# Reshaping a minibinder against UmuD

The starting design is a 63-residue minibinder that lays two strands and a helix against UmuD, a subunit of bacterial DNA polymerase V. All effects described here are judged at the interface of computed structures, with nothing measured.

Target sequence: MASEKGLYVTEIIPYEQHTHIECQLLLQRAPAGFPSPGDDYIDKTLDLNELVIKHPAATFFLRVQGESMKDAGIFDGDILVVDRSLEAVSNDIVVAVLNGDLVVKKLEITNDSRIRLVASNSSYTPIEITQDMKFEIWGVVTYSLHPHKFKRIP

Starting binder: QIEIYYDGEKVTIEFDDGETFDVSIFDGDYDLDDDDDIAKMLAFLAALVKEFYPDAEVRLYIN

Predicted complex (target, then binder):
């Protein structure tokens, strides 16, 4: 029974921050092939650790399987970027621990503070969180990376 | 060489061999009408890519 929870996590990879990473920012992508790259260049080198990584110690990559979130743009085989430092709010996509298992769902919090975990797939029934369940929000999903032909992550 | 670009609707990560990742964005911290925020988002994705492909040259584009 690999998918009663719908979308499940198969791999967790912590982000490893490097002390110095540089890349070039370009204003406009050159067309594929050759002509000159002159108009696709901004002459800026970014130190990614200074400019971009908001919560590096709290950032994780999760590989997922299943179809329960496909209508939210999360597909089987995707890599999720998850930030554990964020406080989840209603309508966020979250990774939650539910009775010892990691699940990926949309969080719904009602006006009377009831909590539901909702799939983005009509084939799946929402889960109402009750006091007898072991429930914890593990992190908030910020991006999903969908490879068309996946290369193994080293 | 890896290219990461925002085309006004989605982010794509493109490898030299023509393979691509499409990226769904759920992060609410970036204003996608602000080029500085778009650049920060693309730079964050570059850092993620460099975790798996540390020898890759990465170029970022805003279209």
């Amino acid at each position: 029974m690999a998918s009663e929870k719908g979308l499940y996590v198969t791999e967790i990879i912590p982000y490893e921050q490097h002390t110095h990473i540089e890349c070039q920012l370009l204003l406009q992508r050159a067309p594929a092939g050759f002509p000159s790259p002159g108009d696709d260049y901004i002459d800026k080198t970014l130190d990614l650790n200074e400019l971009v990584i908001k919560h590096p110690a709290a950032t994780f990559f999760l590989r997922v399987q299943g179809e329960s979130m496909k209508d939210a743009g999360i597909f089987d085989g995707d890599i999720l970027v998850v930030d554990r430092s964020l406080e989840a709010v209603s309508n966020d996509i979250v990774v939650a621990v539910l009775n010892g298992d990691l699940v990926v769902k949309k969080l719904e919090i009602t006006n009377d503070s009831r909590i539901r975990l909702v799939a983005s797939n009509s084939s799946y029934t929402p889960i109402e969180i009750t006091q007898d369940m072991k429930f914890e929000i593990w992190g908030v999903v910020t991006y999903s990376l969908h490879p068309h032909k996946f290369k193994r992550i080293p | 060489q890896i290219e990461i670009y925002y085309d006004g609707e989605k982010v794509t990560i493109e490898f030299d061999d023509g393979e691509t990742f499409d990226v769904s964005i759920f992060d609410g911290d970036y204003d996608l009408d602000d080029d500085d925020d778009i650049a920060k988002m693309l730079a964050f994705l570059a850092a993620l890519v460099k975790e798996f492909y540390p020898d890759a040259e990465v170029r970022l584009y805003i279209n």

The binder's third strand and the following loop pair with target residues 142 to 148, while its fourth strand pairs with target Gln24 and Leu26. Its first helix rests on target Ile53, Phe61 and Tyr143. Each variant is made from, and compared with, the best design so far, called the parent sequence.

## What comes of phenylalanine 26 to threonine and leucine 48 to isoleucine?

The modelled interface deteriorates sharply, leaving no reliable pose. In the parent sequence, binder Phe26 fills a pocket lined by target Ala72, Ile74, Ile93 and Val141, while helix residue Leu48 touches target Tyr15, Phe61 and Val81. Threonine probably underfills the pocket, though either substitution could be responsible.

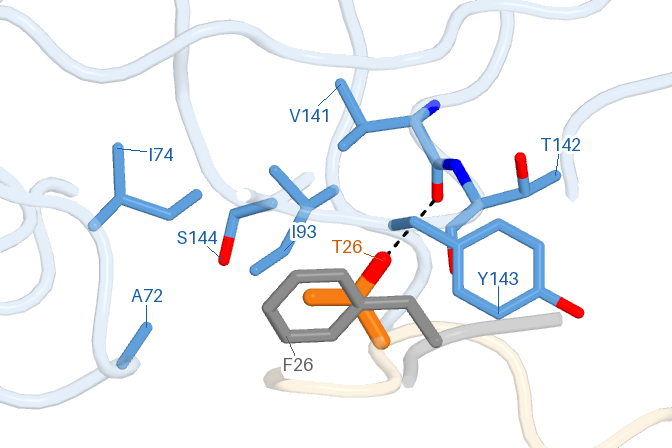
Phenylalanine 26 to threonine near target Ile74 and Ile93, with the old side chain gray, the new orange and target residues blue. These views use one predicted model apiece and draw its polar contacts as dashes; the text follows the consensus of the predictions, so the two can differ.

## How do phenylalanine 26 to asparagine and alanine 43 to leucine fare?

Again the modelled interface deteriorates badly, with no dependable placement. Small, polar asparagine seems ill suited to the greasy pocket, but leucine also adds bulk where binder Ala43 only grazes target Leu46 and Leu48.

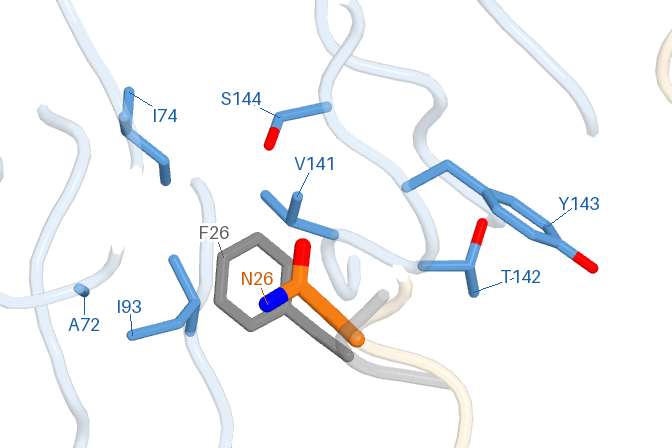
Phenylalanine 26 to asparagine among target Ala72, Ile74 and Ile93.

## What does tyrosine 61 to threonine do?

The modelled interface holds steady, so the parent sequence stays. This fourth-strand position trades target Leu26 and Arg29 for Gln28, and neighboring Ile62 gains a backbone hydrogen bond to that glutamine. The ring appears dispensable.

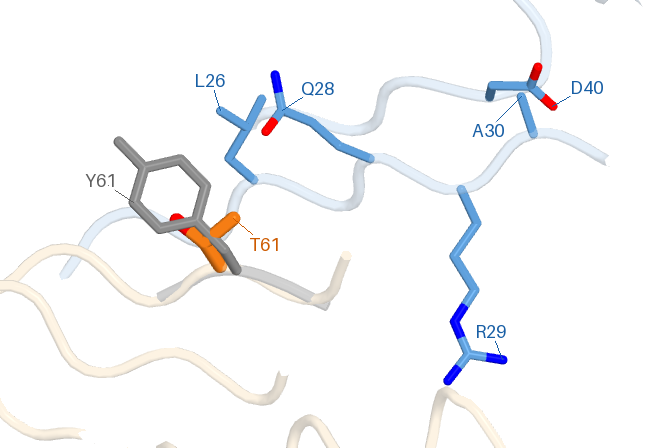
Tyrosine 61 to threonine beside target Leu26, Gln28 and Arg29.

## What about aspartate 22 to tyrosine with leucine 45 to arginine?

A steep deterioration leaves the modelled interface without a trustworthy pose. Binder Asp22 ordinarily hydrogen-bonds to target His148, and Leu45 leans on target Tyr143. Burying arginine's charge could be costly, although the tyrosine may also contribute.

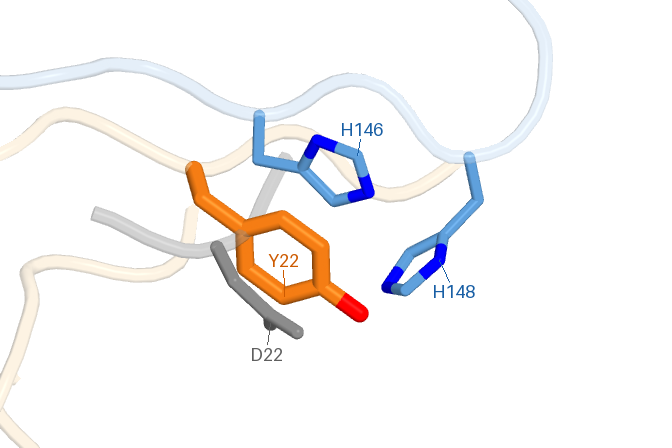
Aspartate 22 to tyrosine, overlaid on the parent's pose, near target His146 and His148.

## Does glutamate 14 to glutamine matter?

The modelled interface is essentially unchanged, and the substitution is dropped. Neither side chain makes lasting target contact from the binder's second strand, which may explain why the charge matters little.

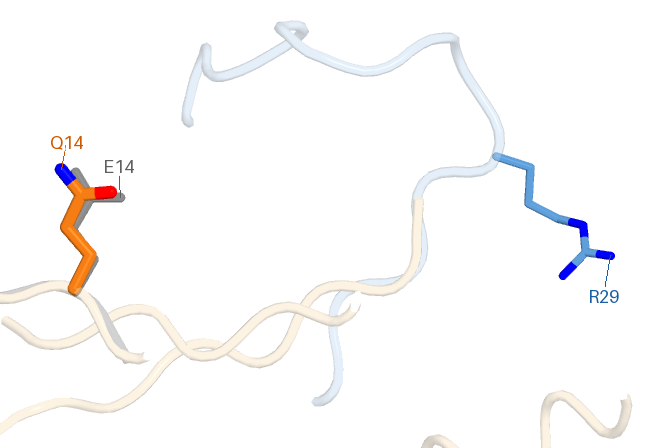
Glutamate 14 to glutamine, shown with target Arg29.

## What follows from isoleucine 25 to histidine?

The modelled interface deteriorates, and the binder's placement becomes uncertain. Binder Ile25 sits against target Tyr143. Histidine is more polar and lacks isoleucine's strand-favoring branch, so it may weaken both packing and strand pairing.

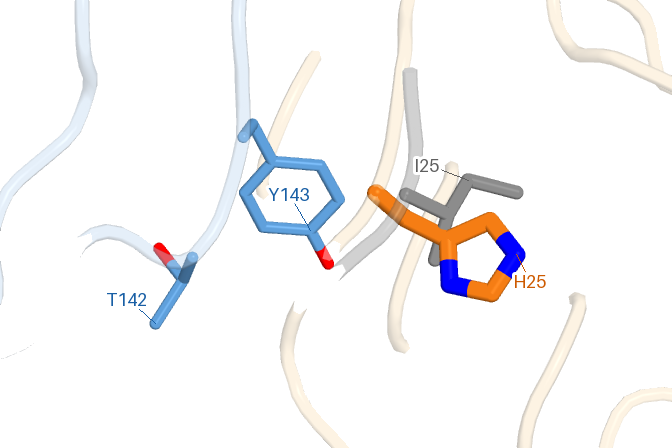
Isoleucine 25 to histidine beside target Thr142 and Tyr143.

## Where do alanine 43 to threonine and tyrosine 61 to phenylalanine lead?

They leave the modelled interface about level and are not kept. Binder Thr43 reaches target Leu48 and Leu51, while the new Phe61 retains target Leu26 and exchanges Arg29 for Gln28. Extra contact does not automatically bring a gain.

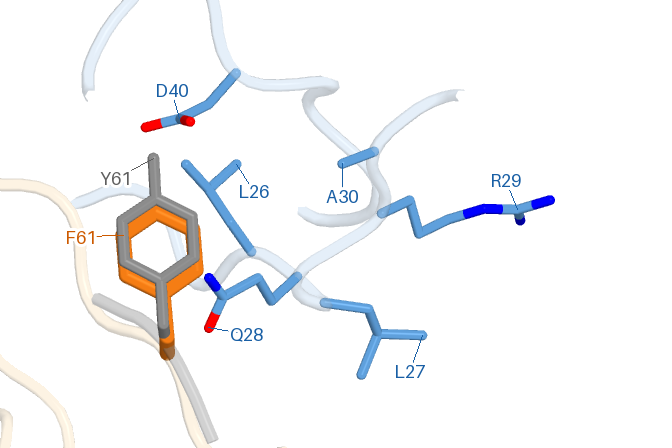
Tyrosine 61 to phenylalanine near target Leu26, Gln28 and Arg29.

## What happens with tyrosine 30 to glutamine and phenylalanine 52 to leucine?

The modelled interface deteriorates. Binder Phe52 rests on target Phe61 and Ile153, whereas leucine merely brushes target Ile79. Loop position 30 makes little contact either way, so the lost ring is the likelier cause, though untested alone. New salt bridges to target Arg152 do not compensate.

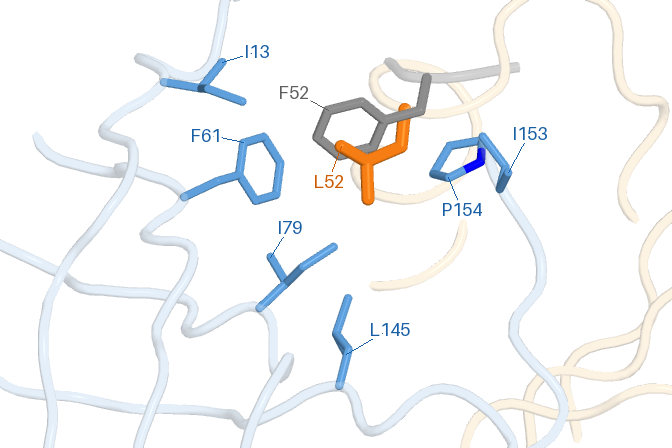
Phenylalanine 52 to leucine near target Phe61, Ile79 and Ile153.

## How does phenylalanine 26 to tryptophan play out?

Here the modelled interface deteriorates. Tryptophan occupies the pocket and hydrogen-bonds to target Ser144, but loses target Ile74. Binder Ser24 and Asp27 also lose hydrogen bonds to target Gly73 and Tyr143, respectively, suggesting that the larger ring displaces its neighbors.

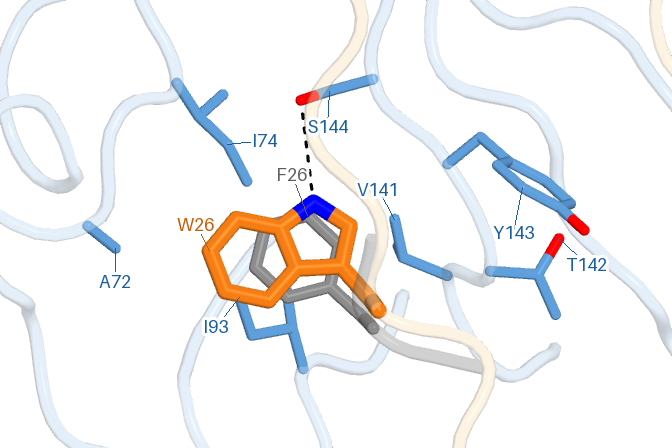
Phenylalanine 26 to tryptophan among target Ile74, Ile93 and Ser144.

## What is the effect of glutamate 51 to phenylalanine?

The modelled interface improves, and this variant becomes the parent sequence. On the helix, binder Glu51 hydrogen-bonds to the backbone of target Glu16 but sits near its negative charge. Phenylalanine gives up that bond, keeps touching target Glu16 and Phe61, and adds Ile13 and Tyr15. Relieved repulsion and broader hydrophobic packing probably both help.

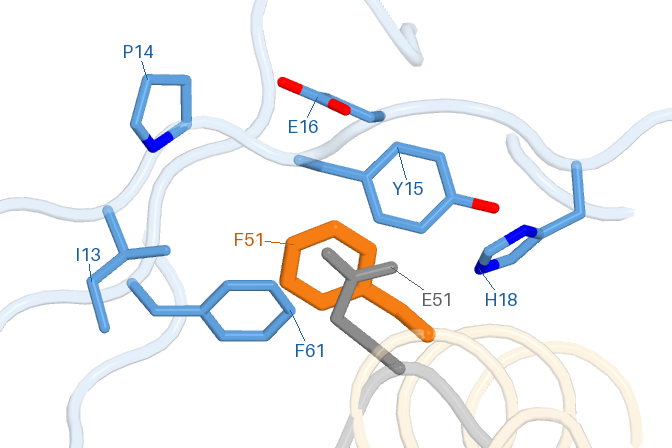
Glutamate 51 to phenylalanine beside target Ile13, Tyr15, Glu16 and Phe61.

## What do glutamate 19 to serine and phenylalanine 21 to tyrosine bring?

Together they improve the modelled interface, and both carry forward. On the third strand, Tyr21 keeps target His146 and Pro147 and adds Ile79, Leu145, Phe150 and Pro154. Where glutamate only skimmed target Lys149, Ser19 meets target Phe150, as does binder Phe15. The target's tail seems to settle more closely, although the credit cannot be divided.

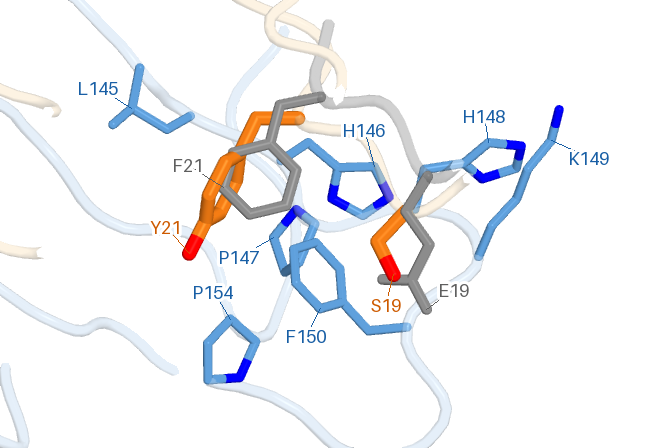
Phenylalanine 21 to tyrosine and glutamate 19 to serine near target Pro147, Phe150 and Pro154.

## How about glutamate 3 to proline with valine 58 to isoleucine?

The modelled interface deteriorates heavily. Binder Ile58 gains packing on target Cys23 and backbone pairing with Gln24, but Pro3 forfeits a salt bridge to target Arg29. Binder Phe15 and Ser19 also lose target Phe150. Proline lacks a backbone hydrogen-bond donor and may distort the first strand, though its effect is not isolated.

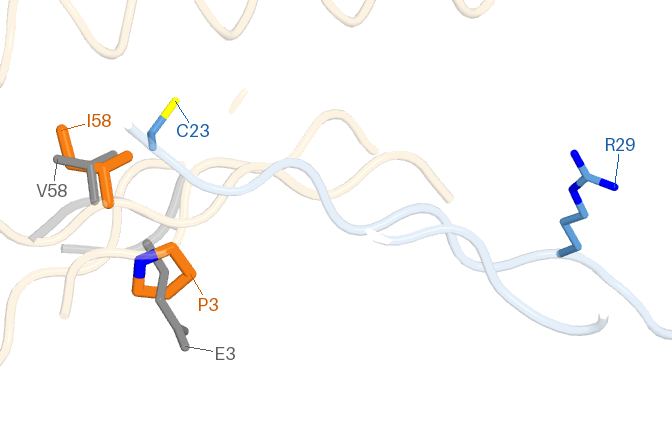
Valine 58 to isoleucine and glutamate 3 to proline with target Cys23 and Arg29.

## What results from leucine 45 to arginine and leucine 48 to tyrosine?

No credible pose remains as the modelled interface deteriorates severely. These helix substitutions would put charge beside target Tyr143 and bulk against target Phe61 and Val81. Both variants containing Arg45 fare badly, which casts suspicion on it without proving the case.

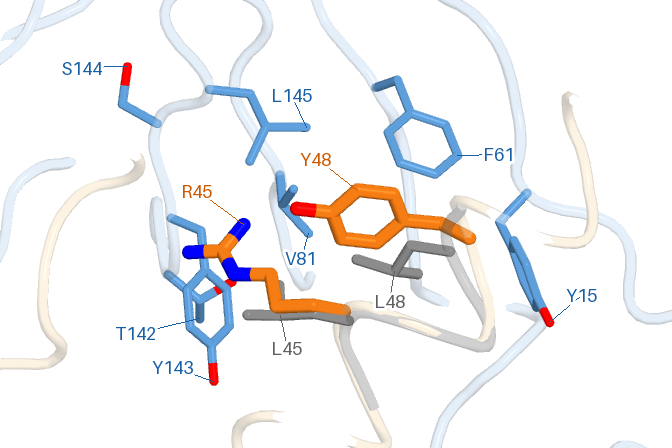
Leucine 48 to tyrosine and leucine 45 to arginine, overlaid on the parent's pose, near target Phe61, Val81 and Tyr143.

## What do isoleucine 25 to lysine and alanine 43 to histidine change?

The modelled interface deteriorates greatly, with the binder's position unresolved. Lysine replaces a hydrophobic partner of target Tyr143, echoing the earlier polar substitution there. Histidine might also crowd the helix near target Leu48.

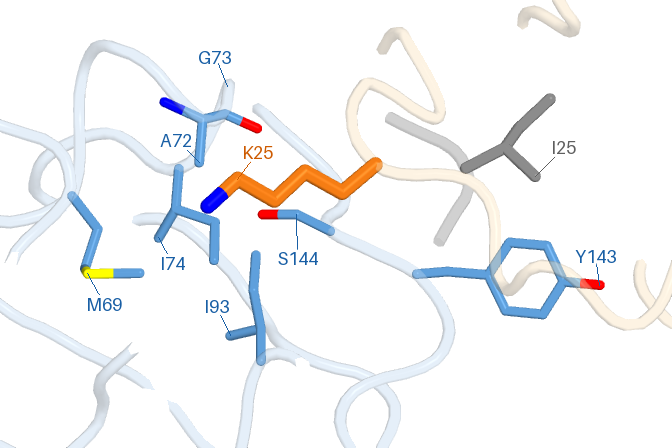
Isoleucine 25 to lysine, overlaid on the parent's pose, near target Tyr143 and Ser144.

## Where do aspartate 29 to glutamate and leucine 48 to valine take the design?

The modelled interface improves, giving a new parent sequence. Binder Asp29 by now hardly reaches target Lys54, and the longer glutamate restores the starting design's salt bridge. Val48 retains only target Phe61, but binder Phe44 gains target Val81 and Ala47 gains target Leu48. The helix may seat more closely, though either substitution could drive the gain.

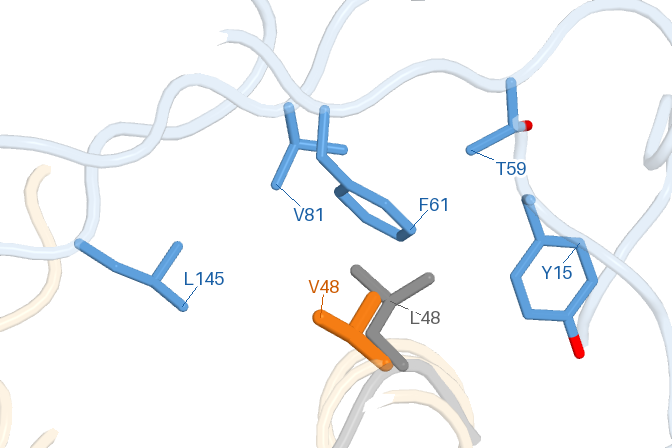
Leucine 48 to valine near target Tyr15, Phe61 and Val81.

## What comes of threonine 20 to serine and phenylalanine 26 to tyrosine?

Little changes in the modelled interface, and neither is adopted. Binder Ser20 preserves backbone pairing with target His148. Tyr26 keeps the pocket contacts and hydrogen-bonds to target Ala72 and Ser144, perhaps offset by binder Ser24 losing its bond to target Gly73.

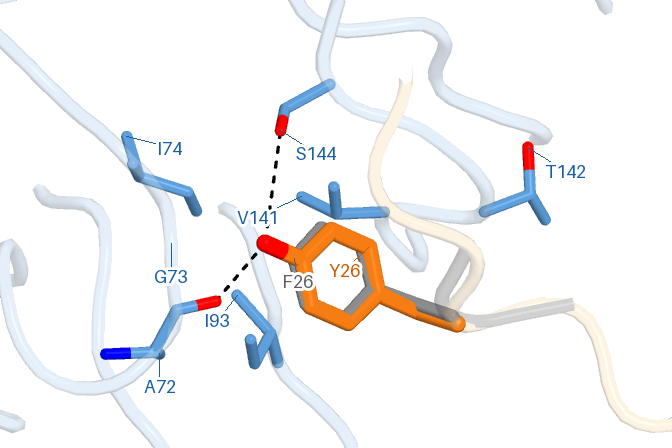
Phenylalanine 26 to tyrosine among target Ala72, Gly73 and Ser144.

## What does phenylalanine 15 to isoleucine do?

The modelled interface deteriorates. Binder Phe15 lies against target Phe150, but isoleucine makes no steady contact, and binder Ser19 loses that ring too. Aromatic reach from the second strand probably helps hold the target's tail.

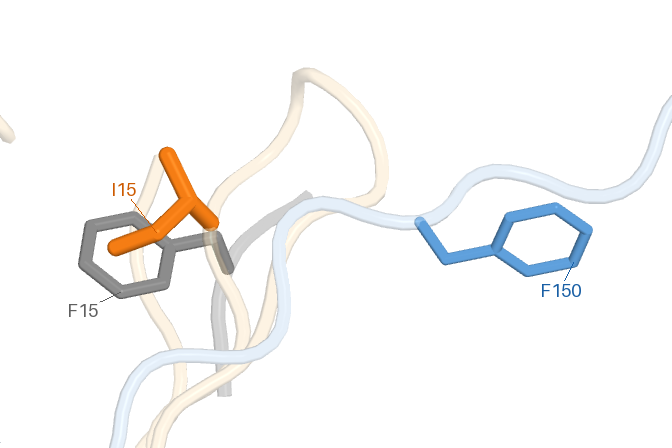
Phenylalanine 15 to isoleucine beside target Phe150.

## What this target wants

The best design carries Ser19, Tyr21, Glu29, Val48 and Phe51. Its modelled interface is greatly improved over the start, with a confidently predicted pose.

Final binder: QIEIYYDGEKVTIEFDDGSTYDVSIFDGEYDLDDDDDIAKMLAFLAAVVKFFYPDAEVRLYIN

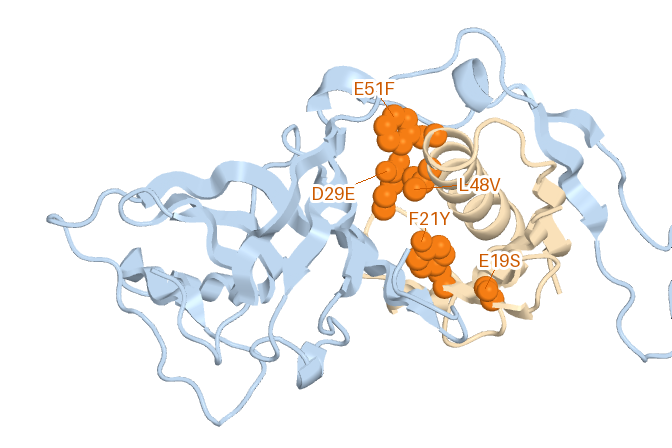
The final complex, with target pale blue, binder pale orange and side chains that differ from the start as orange spheres.

The predictions favor backbone pairing along target residues 142 to 148 and 24 to 28, surrounded by hydrophobic packing. Binder position 26 suits phenylalanine or tyrosine in the pocket by target Ile74 and Ile93. Binder Ile25, and probably Leu45, should stay hydrophobic against target Tyr143.

Aromatic rings at binder positions 51 and 52 cover target Ile13 and Phe61, while those at 15 and 21 hold target Phe150. The best model also has small side chains at binder positions 19, 43 and 48, and glutamate at 29 reaching target Lys54. Binder positions 14 and 61 appear tolerant.

The predictions disfavor tryptophan at binder position 26 and acid facing target Glu16. On evidence from paired substitutions, they also caution against small polar residues at binder position 26, arginine at 45 and proline in the first strand.